The target is the TraE protein of Escherichia coli.

Target sequence: MEHGARLSTSRVMAIAFIFMSVLIVLSLSVNVIQGVNNYRLQNEQRTAVTPMGFNVPFAVSQNSADASYLQQMALSFIALRLNVSSETVDASHQALLQYIRPGAQNQMKVILAEEAKRIKNDNVNSAFFQTSVRVWPQYGRVEIHGVLKTWIGDSKPFTDIKHYILILKRENGVTWLDNFGETDDEKK

Starting minibinder: SEEEREFLRLRRESLLQQKAAYLSLYRQFMEQNPGDEEARALVRAAARFTFAVFDRQIELASQ

Modelled complex:
């Protein structure tokens, strides 16, 4: 009885550690400074002093907040979809679905379920490392370049150069991920 | 610019501190759960993945 409870405790501790790892990865993926320098407009009504940290100051203006906010959200969506393992993919995809419009959720669930099935069947681990991010605030467009590393089992990683385009729309204070696509070349 | 360099330096130091704290938690888990091979394998995989992310972010902040 006590040994059975200890086995359950060991598994709960492992799940908690994995959840914490996912949160850390999400936090690290959001905080990219080098790609947002084009929207460093400081004419917002900021209070006199904000705490100095690594975080971009929270801003409510349409232009500055939208650019920095869009980048942070896009990198989070990248992490939820691409920084996955066979053990974490279901939780990450469930979180991602919360940002998909209700009318599109059934289609996205199918896509993500097929993706998760392949990840689980092949014991895939993947991680995306962004090298550049560009934001077009007026279109809600975020272009992200980087390297996707994929491990199948214990093999050495496959490395792919990837270019993603995300379309985010903010409506009534809610941000939706309307498109998450990969492209090999610049369009129009 | 000097403000961007200071920001990157502070980010690097914060990342190193977070990585060290995470490593400590990983080692604590492994010491407290020596007999559960399934749990240890899962945690090891998650840790390997998370360390790769840490190292990349630290590398970017070291520019």
């Amino acid at each position: 009885m006590e040994h059975g409870a200890r086995l359950s405790t060991s598994r709960v501790m492992a799940i908690a550690f994995i959840f914490m790892s996912v949160l850390i990865v999400l936090s690290l993926s959001v905080n990219v400074i080098q790609g947002v320098n084009n929207y460093r407009l400081q004419n917002e009504q900021r209070t006199a002093v904000t705490p100095m940290g690594f975080n971009v100051p929270f801003a409510v203006s349409q232009n500055s907040a939208d650019a920095s906010y869009l980048q942070q959200m896009a990198l989070s969506f990248i992490a939820l979809r691409l920084n996955v393992s066979s053990e974490t993919v279901d939780a990450s995809h469930q979180a991602l679905l919360q940002y998909i419009r209700p009318g599109a959720q059934n289609q996205m669930k199918v896509i993500l379920a097929e993706e998760a099935k392949r990840i689980k069947n092949d014991n895939v681990n993947s991680a995306f490392f962004q090298t550049s991010v560009r934001v077009w605030p007026q279109y809600g467009r975020v272009e992200i370049h980087g390297v996707l590393k994929t491990w199948i089992g214990d093999s050495k990683p496959f490395t792919d150069i990837k270019h993603y385009i995300l379309i985010l729309k903010r409506e009534n204070g809610v941000t939706w991920l309307d498109n998450f696509g990969e492209t090999d070349d610049e369009k129009k | 610019s000097e403000e961007e360099r200071e920001f990157l330096r502070l980010r690097r130091e914060s990342l190193l501190q977070q990585k060290a704290a995470y490593l400590s938690l990983y080692r604590q888990f492994m010491e407290q759960n020596p007999g559960d091979e399934e749990a240890r394998a899962l945690v090891r995989a998650a840790a390997r993945f998370t360390f790769a992310v840490f190292d990349r972010q630290i590398e970017l902040a070291s520019q």

All structures and binding effects here are model predictions, and experiments might show something different.

## Variant 1

F7A, R11I and Q17S alter the binder's first helix. The starting design has no reliable pose, so the old residues' contacts are unknown. Predicted binding is essentially unchanged. The placement remains uncertain, and the edits are dropped.

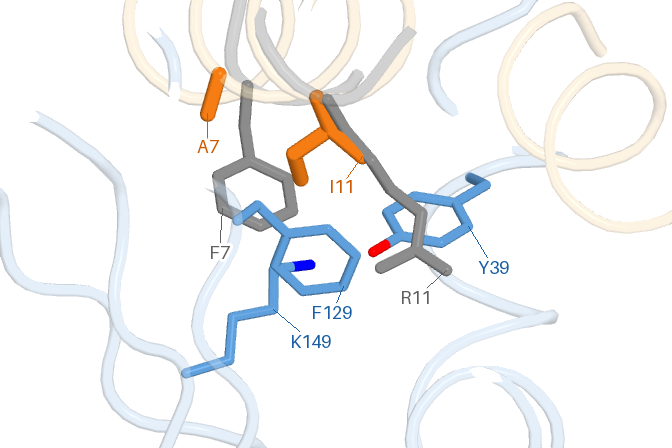
R11I and F7A near target Tyr39, Phe129 and Lys149 (blue), with old side chains gray, new ones orange and the old binder overlaid on the new pose. In every panel, a dashed line is a polar contact in that particular model; the text follows the consensus of the predictions, so the two can differ.

## Variant 2

R11S and R56L remove a positive charge from each helix of the starting design. The predicted effect is about neutral. No dependable pose emerges, and neither edit is kept.

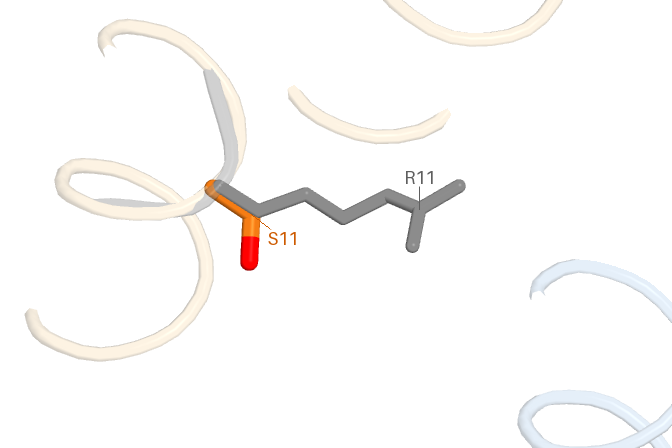
R11S in overlay, with no target residue close enough to draw.

## Variant 3

R11Y in the first helix accompanies A46L and A47Y, which enlarge two second-helix alanines. Together they are expected to hurt. No trustworthy contacts explain why, and the starting design stays.

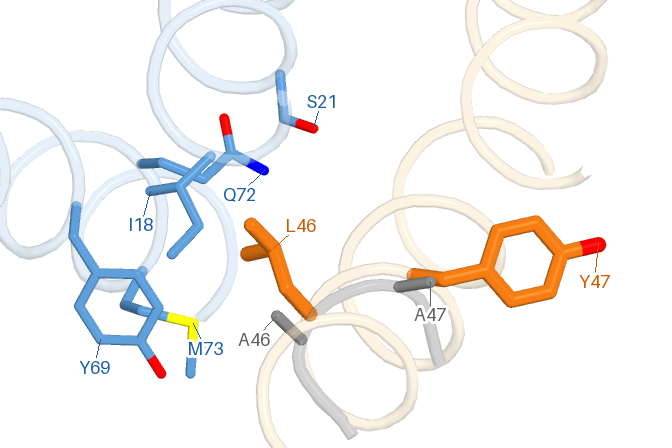
A46L and A47Y overlaid near target Ile18, Ser21, Tyr69, Gln72 and Met73.

## Variant 4

R11N removes a first-helix charge, while A39R and A52W add charge and bulk to the second helix. Predicted binding is reduced. With the pose still unresolved, the cause is unclear, and the edits are discarded.

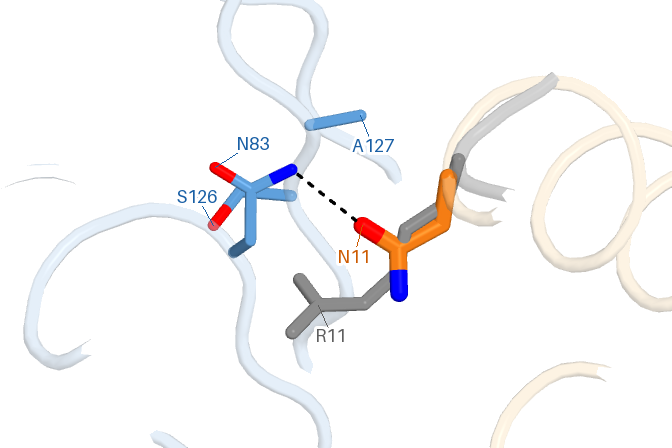
R11N overlaid near target Asn83, Ser126 and Ala127.

## Variant 5

Y22F removes the hydroxyl from a first-helix ring whose partners are unknown. This makes little difference to predicted binding. The binder still cannot be placed reliably and keeps Tyr22.

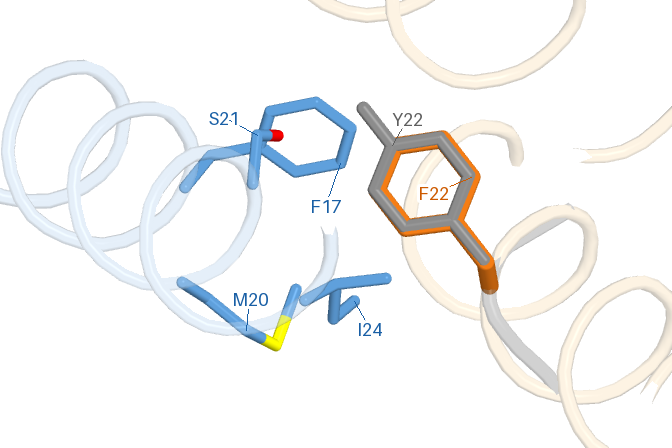
Y22F overlaid near target Phe17, Met20, Ser21 and Ile24.

## Variant 6

A46H adds a polar ring to the second helix, and R48E reverses a nearby charge. The pair is expected neither to help nor to hurt. The pose stays uncertain, and the starting design stands.

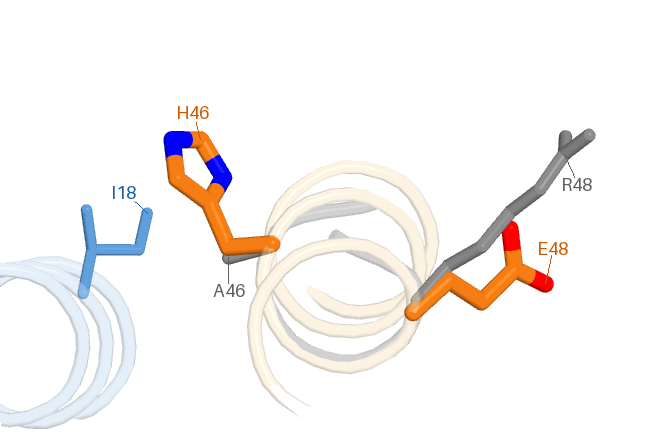
A46H and R48E overlaid near target Ile18.

## Variant 7

E4Y and L25M change two first-helix residues with no established contacts. The predicted effect is positive, and this becomes the best design so far.

A credible pose appears, with binder Met25 nestled against target Phe17, Met20, Ser68, Tyr69 and Gln72. Binder Tyr4 makes no consistent contact. Flexible, unbranched methionine may fit this junction of target helices better than leucine, although the two edits are not tested separately.

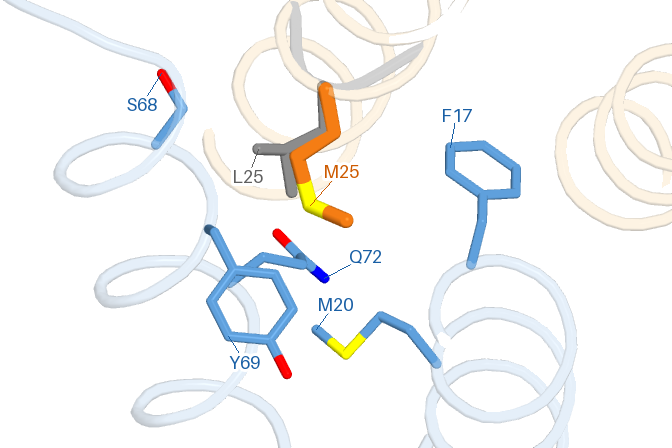
L25M overlaid among target Phe17, Met20, Ser68, Tyr69 and Gln72.

## Variant 8

L10V and Y26I replace first-helix residues that rest against target Phe129 and Phe17, respectively. Predicted binding is sharply reduced, and both edits are dropped.

The pose becomes unreliable again. Smaller, beta-branched side chains may fail to reach those rings, and they can also sit less comfortably in a helix. Either edit could be responsible.

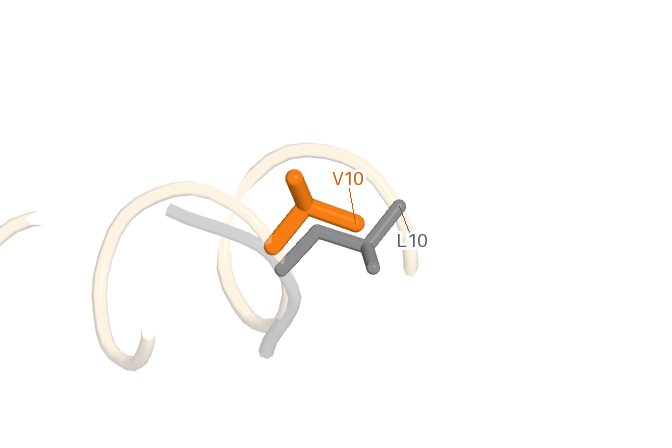
L10V in overlay, with no target residue within drawing distance.

## Variant 9

A21N changes a first-helix alanine lying against target Gln71 and Gln72. This single edit is expected to help greatly, and it is carried forward.

Binder Asn21 only grazes target Ser68, Gln71 and Gln72, but contacts change elsewhere. Binder Gln18 gains a hydrogen bond to target Gln72, while binder Tyr22 and Thr50 meet target Met20 and Ile24, respectively. Hydrogen bonds from binder Ser14 to target Gln130 and binder Ser24 to target Ser68 disappear, as does binder Ala47's contact with target Phe17. The amide may suit its polar neighbours and seat the helices better, making the benefit largely indirect.

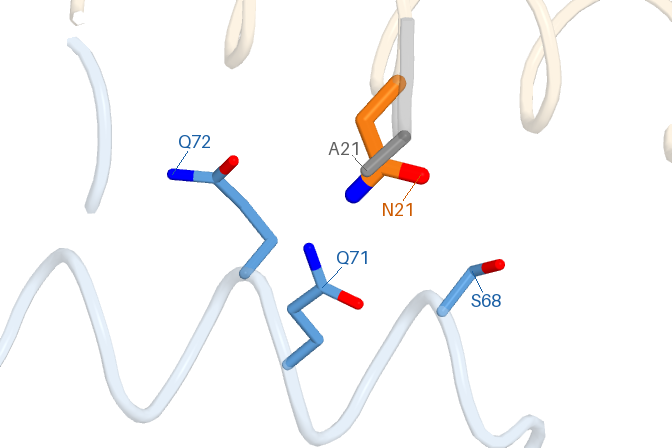
A21N beside target Ser68, Gln71 and Gln72.

## Variant 10

N21A removes the amide near target Ser68, Gln71 and Gln72, and M25G removes the side chain contacting target Met20, Ser68, Tyr69 and Gln72. The predicted effect is strongly negative, so neither is kept.

Binder Ala21 touches target Gln72 and makes a backbone hydrogen bond to Ser68, while binder Gly25 merely brushes target Phe17 and Ser68. Binder Glu3 gains contacts, but the Gln18 hydrogen bond and Thr50 packing vanish. Undoing A21N could explain much of the loss, and glycine probably adds a cavity and loosens the helix.

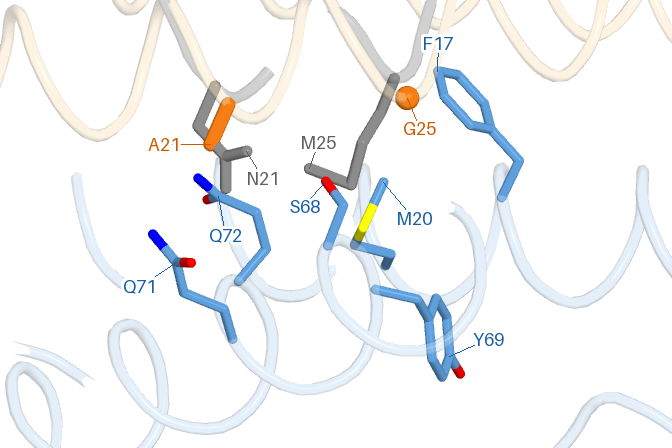
M25G and N21A near target Phe17, Met20, Ser68, Tyr69, Gln71 and Gln72.

## Variant 11

L10E replaces the leucine on target Phe129, while N21A and M25A shorten the residues facing target Ser68 and Gln72. Predicted binding is greatly reduced, and the best design so far stands.

No reliable pose survives. A carboxylate is a poor partner for a phenyl face, but the lost amide and methionine are also plausible causes.

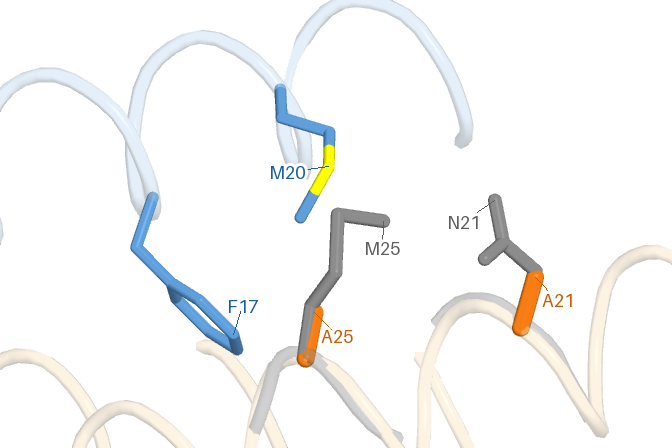
M25A and N21A overlaid near target Phe17 and Met20.

## Variant 12

Q17S shortens a first-helix glutamine that hydrogen bonds to target Gln130, and N21A removes the amide beside target Gln71 and Gln72. The pair is expected to hurt considerably and is dropped.

The binder shifts, placing its Ser17 against target Pro57 and its Ala21 against target Gln71 and Gln72. Binder Glu3 gains contacts, but Phe7 leaves target Ile33, Leu10 leaves target Phe129, and Gln18 loses its hydrogen bond. Reverting Asn21 could suffice, so the cost of Q17S is uncertain.

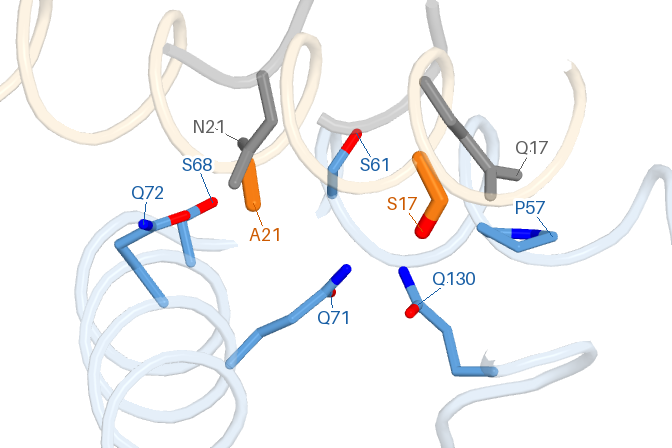
N21A and Q17S with target Pro57, Ser61, Ser68, Gln71, Gln72 and Gln130.

## Variant 13

The edits are R11M, Q18L and, in the second helix, L60F. Binder Arg11 hydrogen bonds to target Asn31 and touches Ile33, binder Gln18 bonds to target Gln72, and binder Leu60 skims target Ile33. The predicted effect is large and negative, and none is retained.

Binder Met11 now meets target Val32 and Phe129, Leu18 meets target Leu75, and Phe60 meets target Val36. These nonpolar contacts apparently fail to repay the lost hydrogen bonds and the packing lost at binder Tyr22 and Thr50.

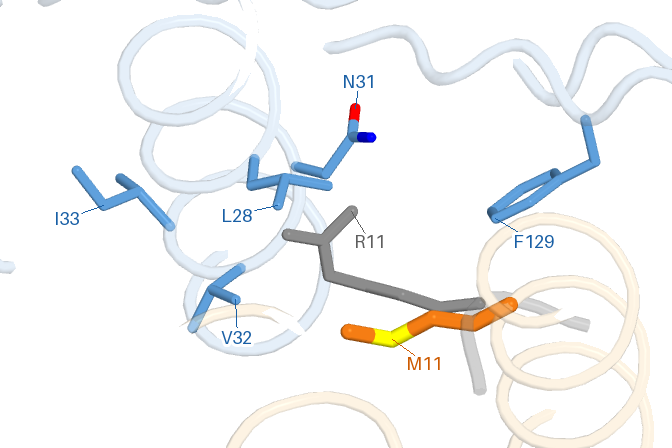
R11M among target Leu28, Asn31, Val32, Ile33 and Phe129.

## Variant 14

Q18L and N21T replace two binder amides, one hydrogen bonded to target Gln72 and one lightly touching it. Predicted binding is much reduced, so both amides stay.

The binder loses its defined placement. Leucine's side chain cannot hydrogen bond, and branched threonine may substitute poorly for asparagine, though their effects cannot be separated.

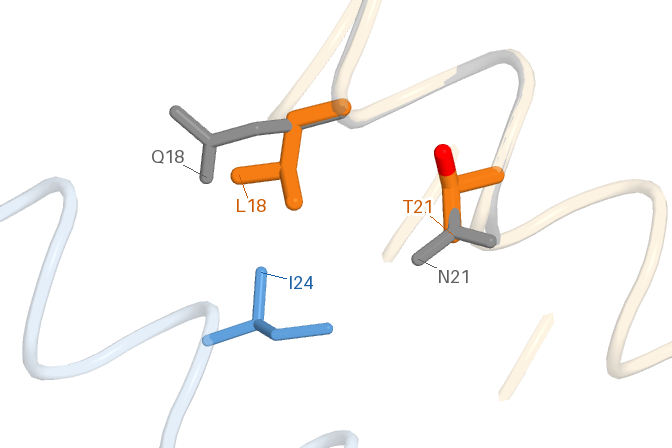
Q18L and N21T overlaid near target Ile24.

## Variant 15

R5E and Q32E make the first helix more acidic, and F51L trims the second. Of the old residues, only Gln32 steadily touches the target, at Met13. Predicted binding is improved, and all three edits are kept.

Binder Glu32 still lies against target Met13, while binder Glu5 and Leu51 have no lasting target partner. Binder Gln18 adds packing with target Gln72, and binder Ala47 regains target Phe17. Altered charge or helix packing may contribute, but the contacts single out no edit.

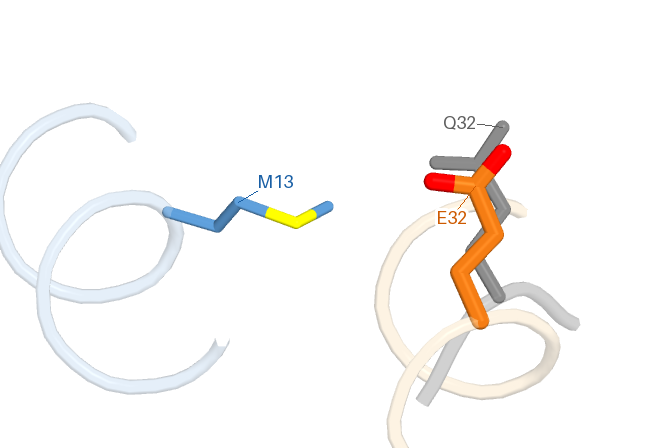
Q32E beside target Met13.

## The resulting design

Variant 15 is the overall best: SEEYEEFLRLRRESLLQQKANYLSMYRQFMEENPGDEEARALVRAAARFTLAVFDRQIELASQ

It carries E4Y, R5E, A21N, L25M, Q32E and F51L. Predicted binding is greatly improved over the start, with moderate confidence in the modelled interface.

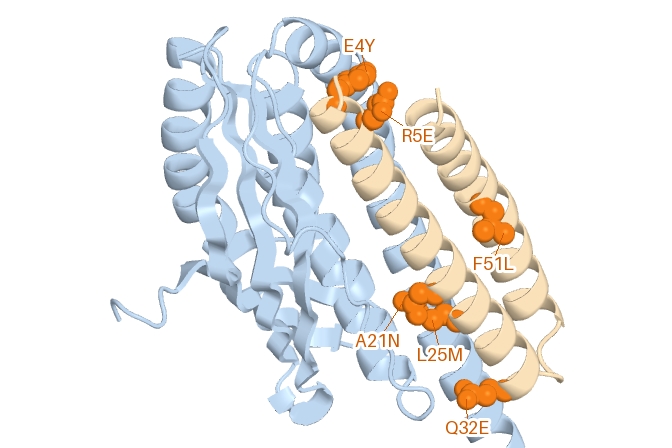
The final complex, with the target pale blue, the binder pale orange and side chains differing from the start as orange spheres.

## What the predictions favor

The predictions favor nonpolar coverage of the target helix from Met13 to Leu28. The binder supplies aromatic Tyr22, Tyr26 and Phe29 from its first helix, and Val43, Ala47, Phe49, Thr50, Val53 and Phe54 from its second. A long, flexible side chain such as binder Met25 bridges target Met20 and Tyr69, while binder Phe7 and Leu10 cover target Phe129.

Near target Gln72, amides are favored at binder positions 18 and 21, with Asn21 the only gain traced to a single edit. Polar contacts line the edges: binder Ser14 and Asn33 hydrogen bond to target Gln130 and Ser10, respectively, binder Gln57 bonds to the backbone of target Leu28, and binder Glu38 forms a salt bridge with target Arg11.

The predictions argue against returning binder position 21 to alanine. On the weaker evidence of combined edits, they also disfavor shrinking Met25 or Tyr26, shortening or charging Leu10, and trading the hydrogen bonds of binder Arg11 and Gln18 for nonpolar contact.